Minibinder variants against a lipoyl-binding domain-containing protein

The target is a lipoyl-binding domain-containing protein from Actinomycetota.

Target sequence: MAEAIIMPELGQTVSGGTITTWLVPVGGTIELGDPLLVVETDKTELEVESVAEGTVLRHCFPEGTEVESGTVIAYIGEDGEEVPTS

Starting binder: NMKYNRLKKELLALAEKIAKLKEKALNMLANKESSKAIMAQFNIVMEQRAEYLKLLREILRAAETKDEAKDIRQIVRRFLQADFFFQHEILSAQ

Here is the predicted structure of the unmutated complex.
Amino acid sequence: MAEAIIMPELGQTVSGGTITTWLVPVGGTIELGDPLLVVETDKTELEVESVAEGTVLRHCFPEGTEVESGTVIAYIGEDGEEVPTS
Amino acid sequence: NMKYNRLKKELLALAEKIAKLKEKALNMLANKESSKAIMAQFNIVMEQRAEYLKLLREILRAAETKDEAKDIRQIVRRFLQADFFFQHEILSAQ
């Protein structure tokens, strides 16, 4: 089953961040702990590391999108695995 | 699985070392130490974190069962969540 990757919690006063760069393309492979994307807040810019390994199945939002913490932003799983539409 | 168990003990020990180094950096921030001093401590943490990820991959290669792999993934997931929060706390204050 595909693992949903969420926008992490950024602190009590920051509700989300902007996806500035997808570091691993859809179809690319990623290992546990590898950087998956760069997120920018109004305070700083950080790499988000993957908590899953496998193939990146979907980027849920394009670069430049502001996304709230807790929102699913990517799916990682086996190549060809079904990915939820919502 | 002797190799897996030995490496898992090393991973957990390294996680404790990193937690103490993170606490030191957060204390330096709370005490309003210079940005230069705080970032020097932050870089020490980040170097130890790099060793943690290398060890993680070695452990996952040593895992022989799905339960062994699952246990390590859960440990590392919690570590990475706390690590992301730590990085944001330090970097946003600089």
């Amino acid at each position: 089953m595909a693992e949903a990757i969420i926008m992490p919690e950024l602190g009590q006063t920051v509700s989300g961040g902007t996806i500035t760069t997808w570091l691993v393309p859809v179809g690319g492979t990623i290992e546990l702990g590898d950087p998956l994307l760069v997120v920018e807040t109004d305070k700083t810019e950080l790499e988000v590391e993957s908590v899953a390994e496998g193939t990146v199945l979907r980027h849920c939002f394009p670069e430049g999108t502001e996304v709230e913490s807790g929102t699913v932003i990517a799916y990682i799983g086996e190549d060809g695995e079904e990915v939820p539409t919502s | 699985n002797m190799k897996y168990n030995r490496l898992k003990k090393e991973l957990l020990a390294l996680a404790e070392k990193i937690a103490k180094l993170k606490e030191k950096a957060l204390n330096m921030l709370a005490n309003k130490e210079s940005s230069k001093a705080i970032m020097a401590q932050f870089n020490i943490v980040m170097e130890q974190r790099a060793e943690y990820l290398k060890l993680l991959r070695e452990i996952l290669r040593a895992a022989e069962t799905k339960d062994e792999a699952k246990d390590i993934r859960q440990i590392v997931r919690r570590f990475l969540q706390a690590d992301f929060f730590f990085q944001h706390e330090i970097l946003s204050a600089q």

All structures and binding effects described here are model predictions, and experiments might show something different.

1. With arginine in place of the binder's His88, predicted binding is weaker. The histidine, on helix 3, hydrogen-bonds to the backbone of target Leu10 and rests against Leu10 and Leu46. The mutant cannot be placed reliably, but a long, charged side chain plausibly fits these leucines less well than a compact ring.

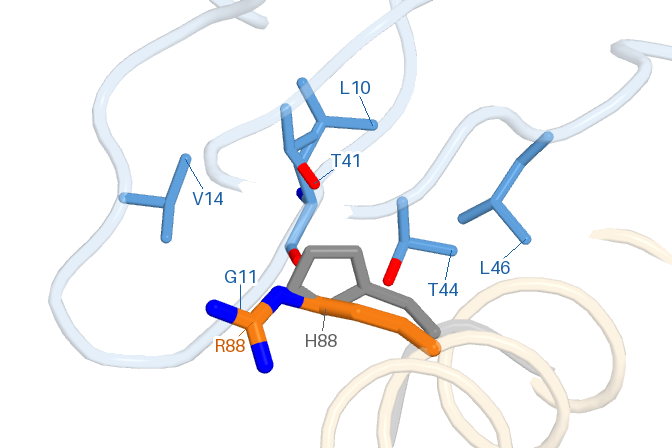
Arginine in place of His88 near target Leu10, Thr41 and Leu46, with the old side chain gray, the new one orange and target residues blue. The close-ups each come from a single predicted structure, whose polar contacts are dashed; the text follows the consensus of the predictions, so the two can differ.

2. Tyrosine in place of His88, with leucine in place of Ser92, comes out behind in the prediction. In the parent, Ser92 touches target Lys43. The larger ring may crowd the histidine's site, though the mutant's binding geometry is uncertain and either swap could be responsible.

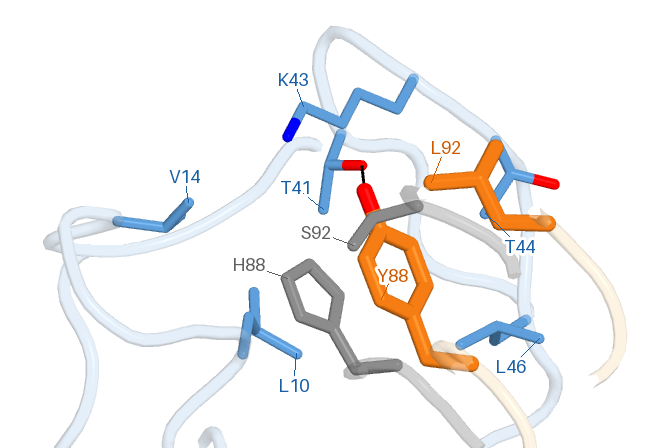
Tyrosine in place of His88 and leucine in place of Ser92, with target Leu10, Lys43 and Leu46.

3. Glycine in place of Leu91 and glutamate in place of Ser92 are predicted to destabilize the complex severely. No dependable pose emerges. Glycine removes the side chain that lay against target Thr44 and Leu46 and may also loosen the end of helix 3, but the swap beside target Lys43 could contribute.

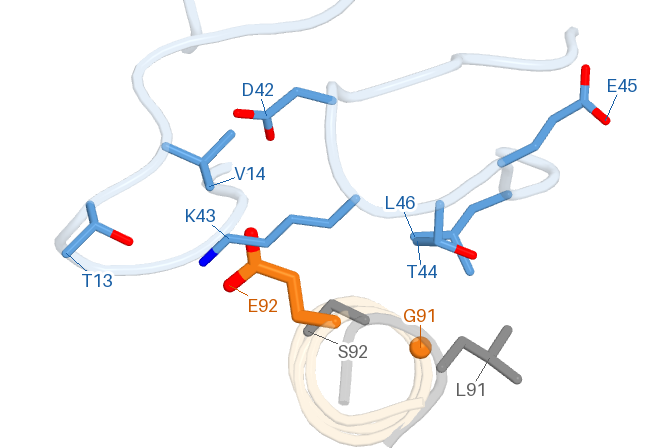
Glycine in place of Leu91 and glutamate in place of Ser92, overlaid on the parent's pose near target Lys43, Thr44 and Leu46.

4. The mutant with tyrosine in place of Leu56 and aspartate in place of Arg77 comes out far behind in the prediction, so the starting design remains the parent. Leu56, on helix 2, meets target Leu32, while Arg77, on helix 3, meets target Val51. Tyrosine may be too bulky, and aspartate is short and a poor helix former, but there is no trustworthy pose to check either idea.

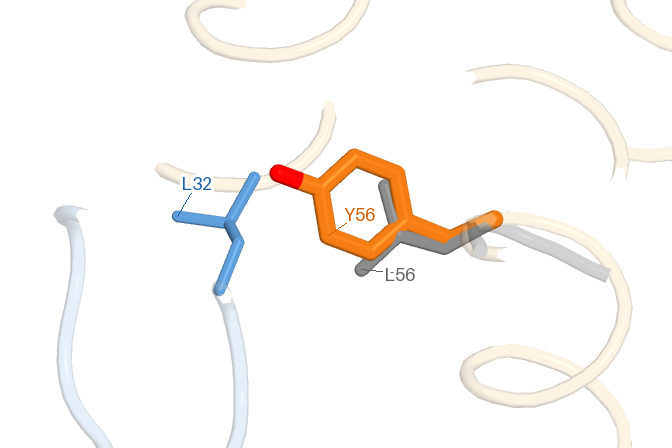
Tyrosine in place of Leu56, overlaid on the parent's pose beside target Leu32.

5. With tyrosine in place of Phe84, predicted binding is much stronger, and this mutant becomes the parent. The ring on helix 3 stays against target Pro8, Leu10 and Val48, leaves Leu46, and now hydrogen-bonds to both the backbone and side chain of target Glu49. The added hydroxyl probably anchors the ring to that strand. Nearby, binder Gln81 and Phe85 engage target Glu9, and an unfavorable approach of binder Asp83 to Glu49 disappears. These gains apparently outweigh the loss of binder Leu56's contact with target Leu32 and Leu91's with target Leu46.

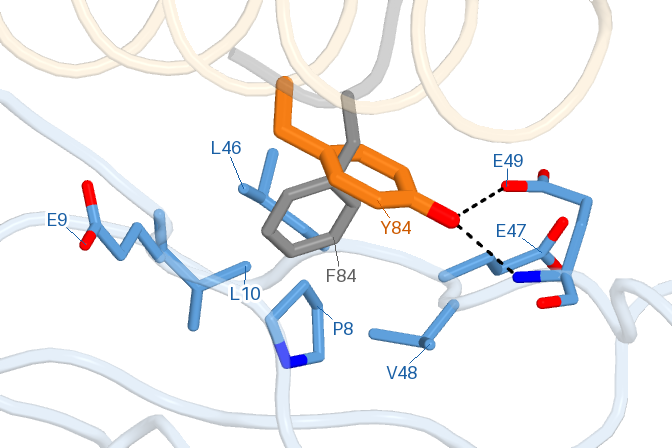
Tyrosine in place of Phe84, with target Pro8, Leu10, Val48 and Glu49.

6. Glutamate in place of Arg77 leaves predicted binding about the same, and the parent stays. The salt bridge to target Glu3 goes, while contact with Val51 persists. Since even reversing the charge is tolerated, that bridge seems to contribute little.

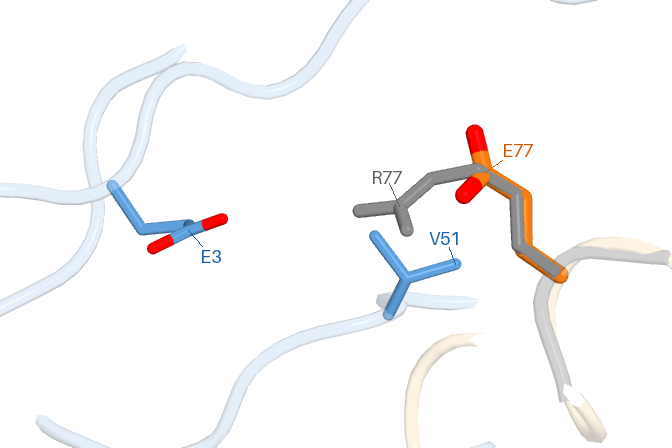
Glutamate in place of Arg77, with target Glu3 and Val51.

7. Leucine in place of Val76, together with tryptophan in place of Gln87, is predicted to destabilize the complex. Both larger side chains on helix 3 reach further: Leu76 adds target Val51 to Leu32, and Trp87 adds target Glu47 and Glu49 to Leu46. Binder Leu56 regains Leu32, while Arg77 loses its bridge to target Glu3. The contacts do not readily explain the setback, and neither swap is kept.

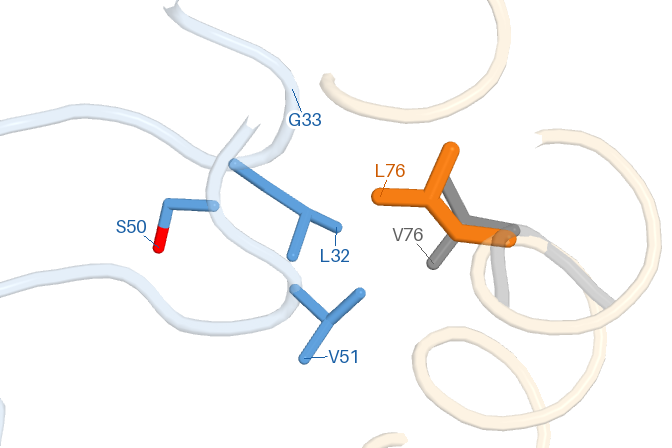
Leucine in place of Val76, with target Leu32 and Val51.

8. Lysine in place of both Arg49 and Arg73 comes out ahead in the prediction, and the pair is carried forward. Binder Lys49, on helix 2, keeps the salt bridge to target Glu49. Lys73, on helix 3, keeps the one to target Glu53 and also reaches Glu3, while binder Leu53 settles against target Gly33. Sharing a positive charge between neighboring acids may help, although neither swap is tested alone.

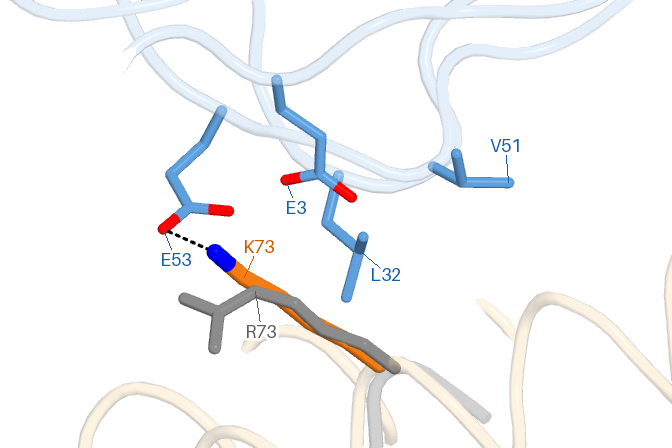
Lysine in place of Arg73, with target Glu3 and Glu53.

9. Glutamine in place of Ser92 makes no appreciable difference to predicted binding and is not retained. Though longer than serine, it only grazes target Lys43, and binder His88 loses touch with target Leu46. Extra length seems to buy nothing at this end of the helix.

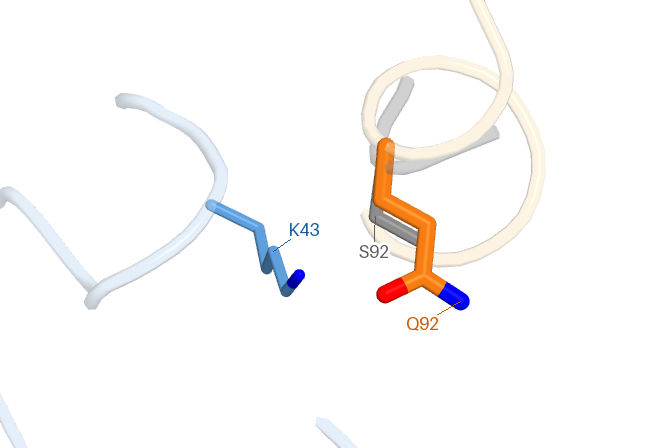
Glutamine in place of Ser92, beside target Lys43.

10. Isoleucine in place of Leu53 comes out level in the prediction, so leucine stays. Either isomer on helix 2 covers target Gly33, suggesting that branching matters little here. Binder Arg57 loses its packing against target Leu32 without evident cost.

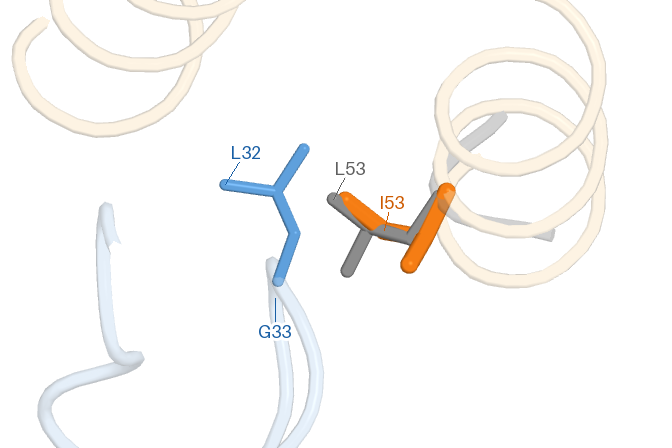
Isoleucine in place of Leu53, with target Leu32 and Gly33.

11. With alanine in place of Arg77, predicted binding is essentially unchanged, and the parent stands. The methyl group cannot bridge to target Glu3 and scarcely reaches Val51, and binder Arg57 again stops packing against target Leu32. Position 77 appears to bear little of the load.

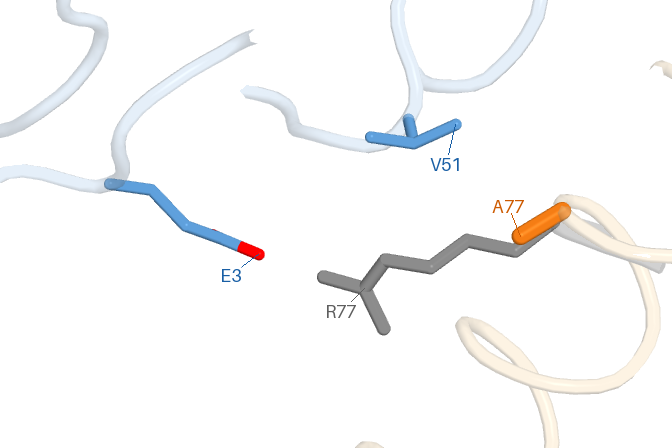
Alanine in place of Arg77, with target Glu3 and Val51.

12. Leucine in place of Arg77 is predicted neither to stabilize nor to destabilize the complex, and is set aside. It lies against target Val51 but gives up the Glu3 salt bridge. A hydrophobic side chain seems to offer no advantage over a charged one here.

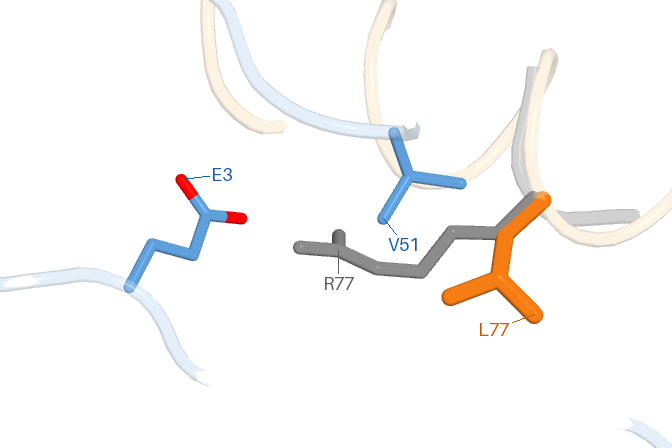
Leucine in place of Arg77, with target Glu3 and Val51.

13. Alanine in place of Leu56 is predicted to stabilize the complex, making this the new parent. The leucine had no consistent target contact by this stage, and alanine only brushes target Leu32, while binder Arg77 loses its bridge to target Glu3. The contacts therefore do not account for the gain. A small, helix-favoring residue may simply let helix 2 sit more comfortably.

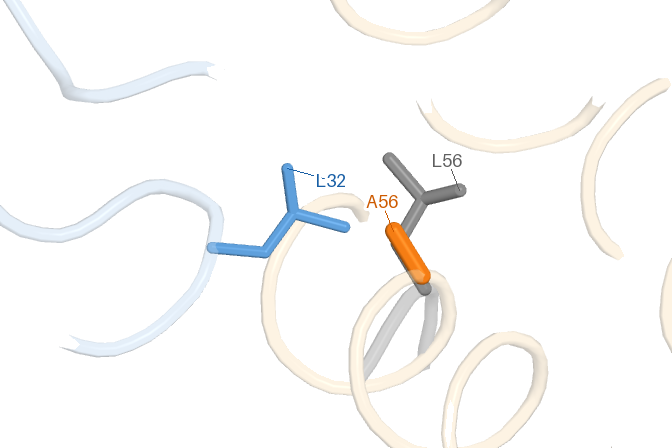
Alanine in place of Leu56, beside target Leu32.

14. With glutamate in place of Ser92, the prediction is about even, and serine stays. Glutamate adds a salt bridge to the contact with target Lys43, perhaps offset as binder His88 parts from target Leu46 and binder Leu91 from target Thr44. This tolerance points toward glycine as the trouble in mutant 3, although that had a different parent.

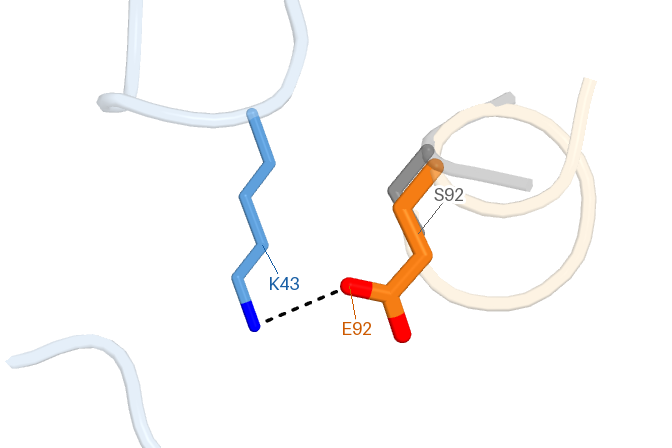
Glutamate in place of Ser92, beside target Lys43.

15. Leucine in place of Phe85 gives similar predicted binding and is not adopted. Phenylalanine spans the target loop from Glu9 to Gly11, whereas leucine reaches only Gly11. Binder Tyr84 also loses target Leu10, and His88 loses target Leu46. Full aromatic coverage of this loop appears dispensable.

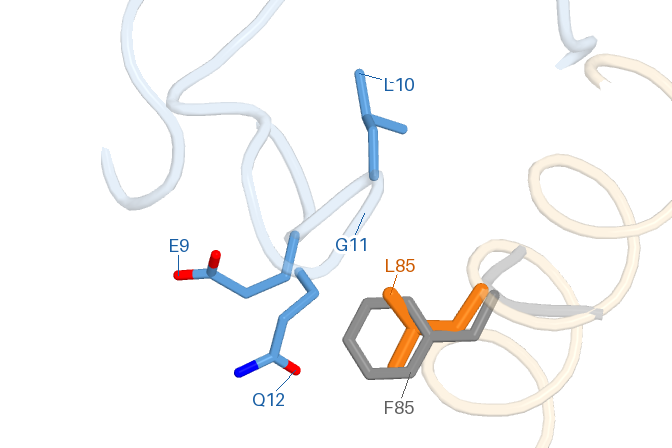
Leucine in place of Phe85, with target Glu9, Leu10 and Gly11.

16. Threonine in place of Ile59 ties with the parent in the prediction and is not carried forward. Neither residue at this helix 2 position makes lasting contact with the target. A salt bridge appears between binder Arg61 and target Glu31, without apparent benefit.

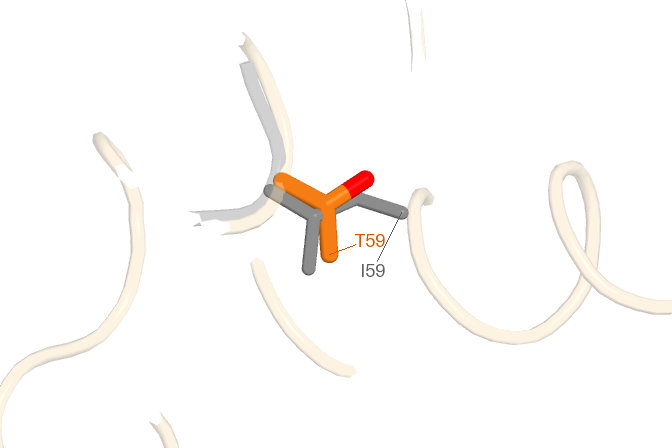
Threonine in place of Ile59, with no target residue near enough to draw.

17. With arginine in place of Gln81 and tyrosine in place of Gln87, predicted binding is weaker. Arg81 trades glutamine's packing and backbone hydrogen bond at target Glu9 for a salt bridge, while Tyr87 stays against target Leu46. Binder Phe85 gains target Gln12, but His88 loses target Leu10. The lost hydrogen bond could matter, as could an aromatic ring at 87, which mutant 7 also carries.

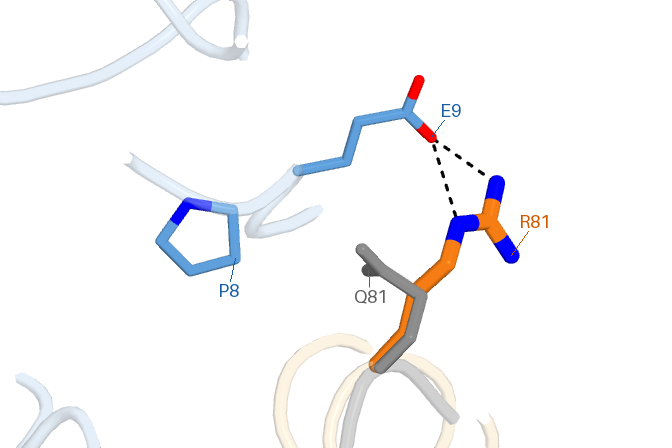
Arginine in place of Gln81, with target Pro8 and Glu9.

The best design of the series is mutant 13, which carries Lys49, Ala56, Lys73 and Tyr84. It comes out far ahead of the start in the prediction, and its interface is modelled with confidence.

Final binder: NMKYNRLKKELLALAEKIAKLKEKALNMLANKESSKAIMAQFNIVMEQKAEYLKLAREILRAAETKDEAKDIKQIVRRFLQADYFFQHEILSAQ

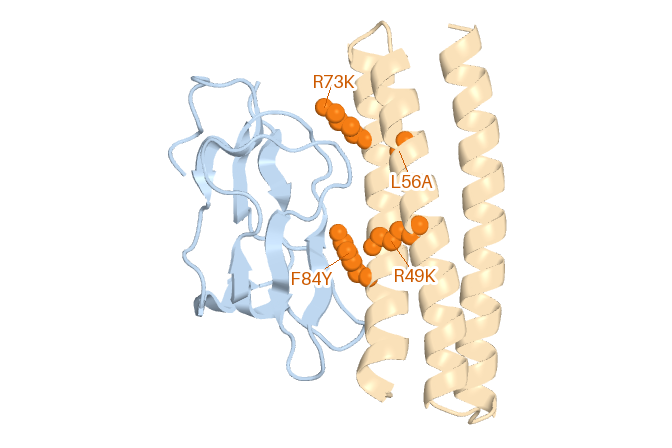
The final complex, with the target pale blue, the binder pale orange and side chains that differ from the start as orange spheres.

Against this target, the predictions most clearly favor tyrosine at binder position 84, with its ring against target Pro8, Leu10 and Val48 and its hydrogen bonds to Glu49. They also favor keeping the compact His88, which ends up between target Leu10 and Leu46 and hydrogen-bonds to Thr41. Binder Gln81 and Leu91 look worth preserving too, though that evidence comes from paired swaps.

Around this core, the favored design answers the target's acids with positive side chains: binder Lys49 pairs with Glu49, Arg57 with Glu31 and Asp34, and Lys73 with Glu3 and Glu53. The binder's hydrophobic Leu60 and Val76 cover target Leu32, with a small residue preferred nearby at 56. Binder positions 53, 59, 77, 85 and 92 tolerate the single swaps tried, and an extra salt bridge does not by itself ensure stronger predicted binding. The predictions argue against arginine at 88 and, less certainly because the swaps came in pairs, against glycine at 91, tyrosine at 56 or 88, and large aromatic residues at 87.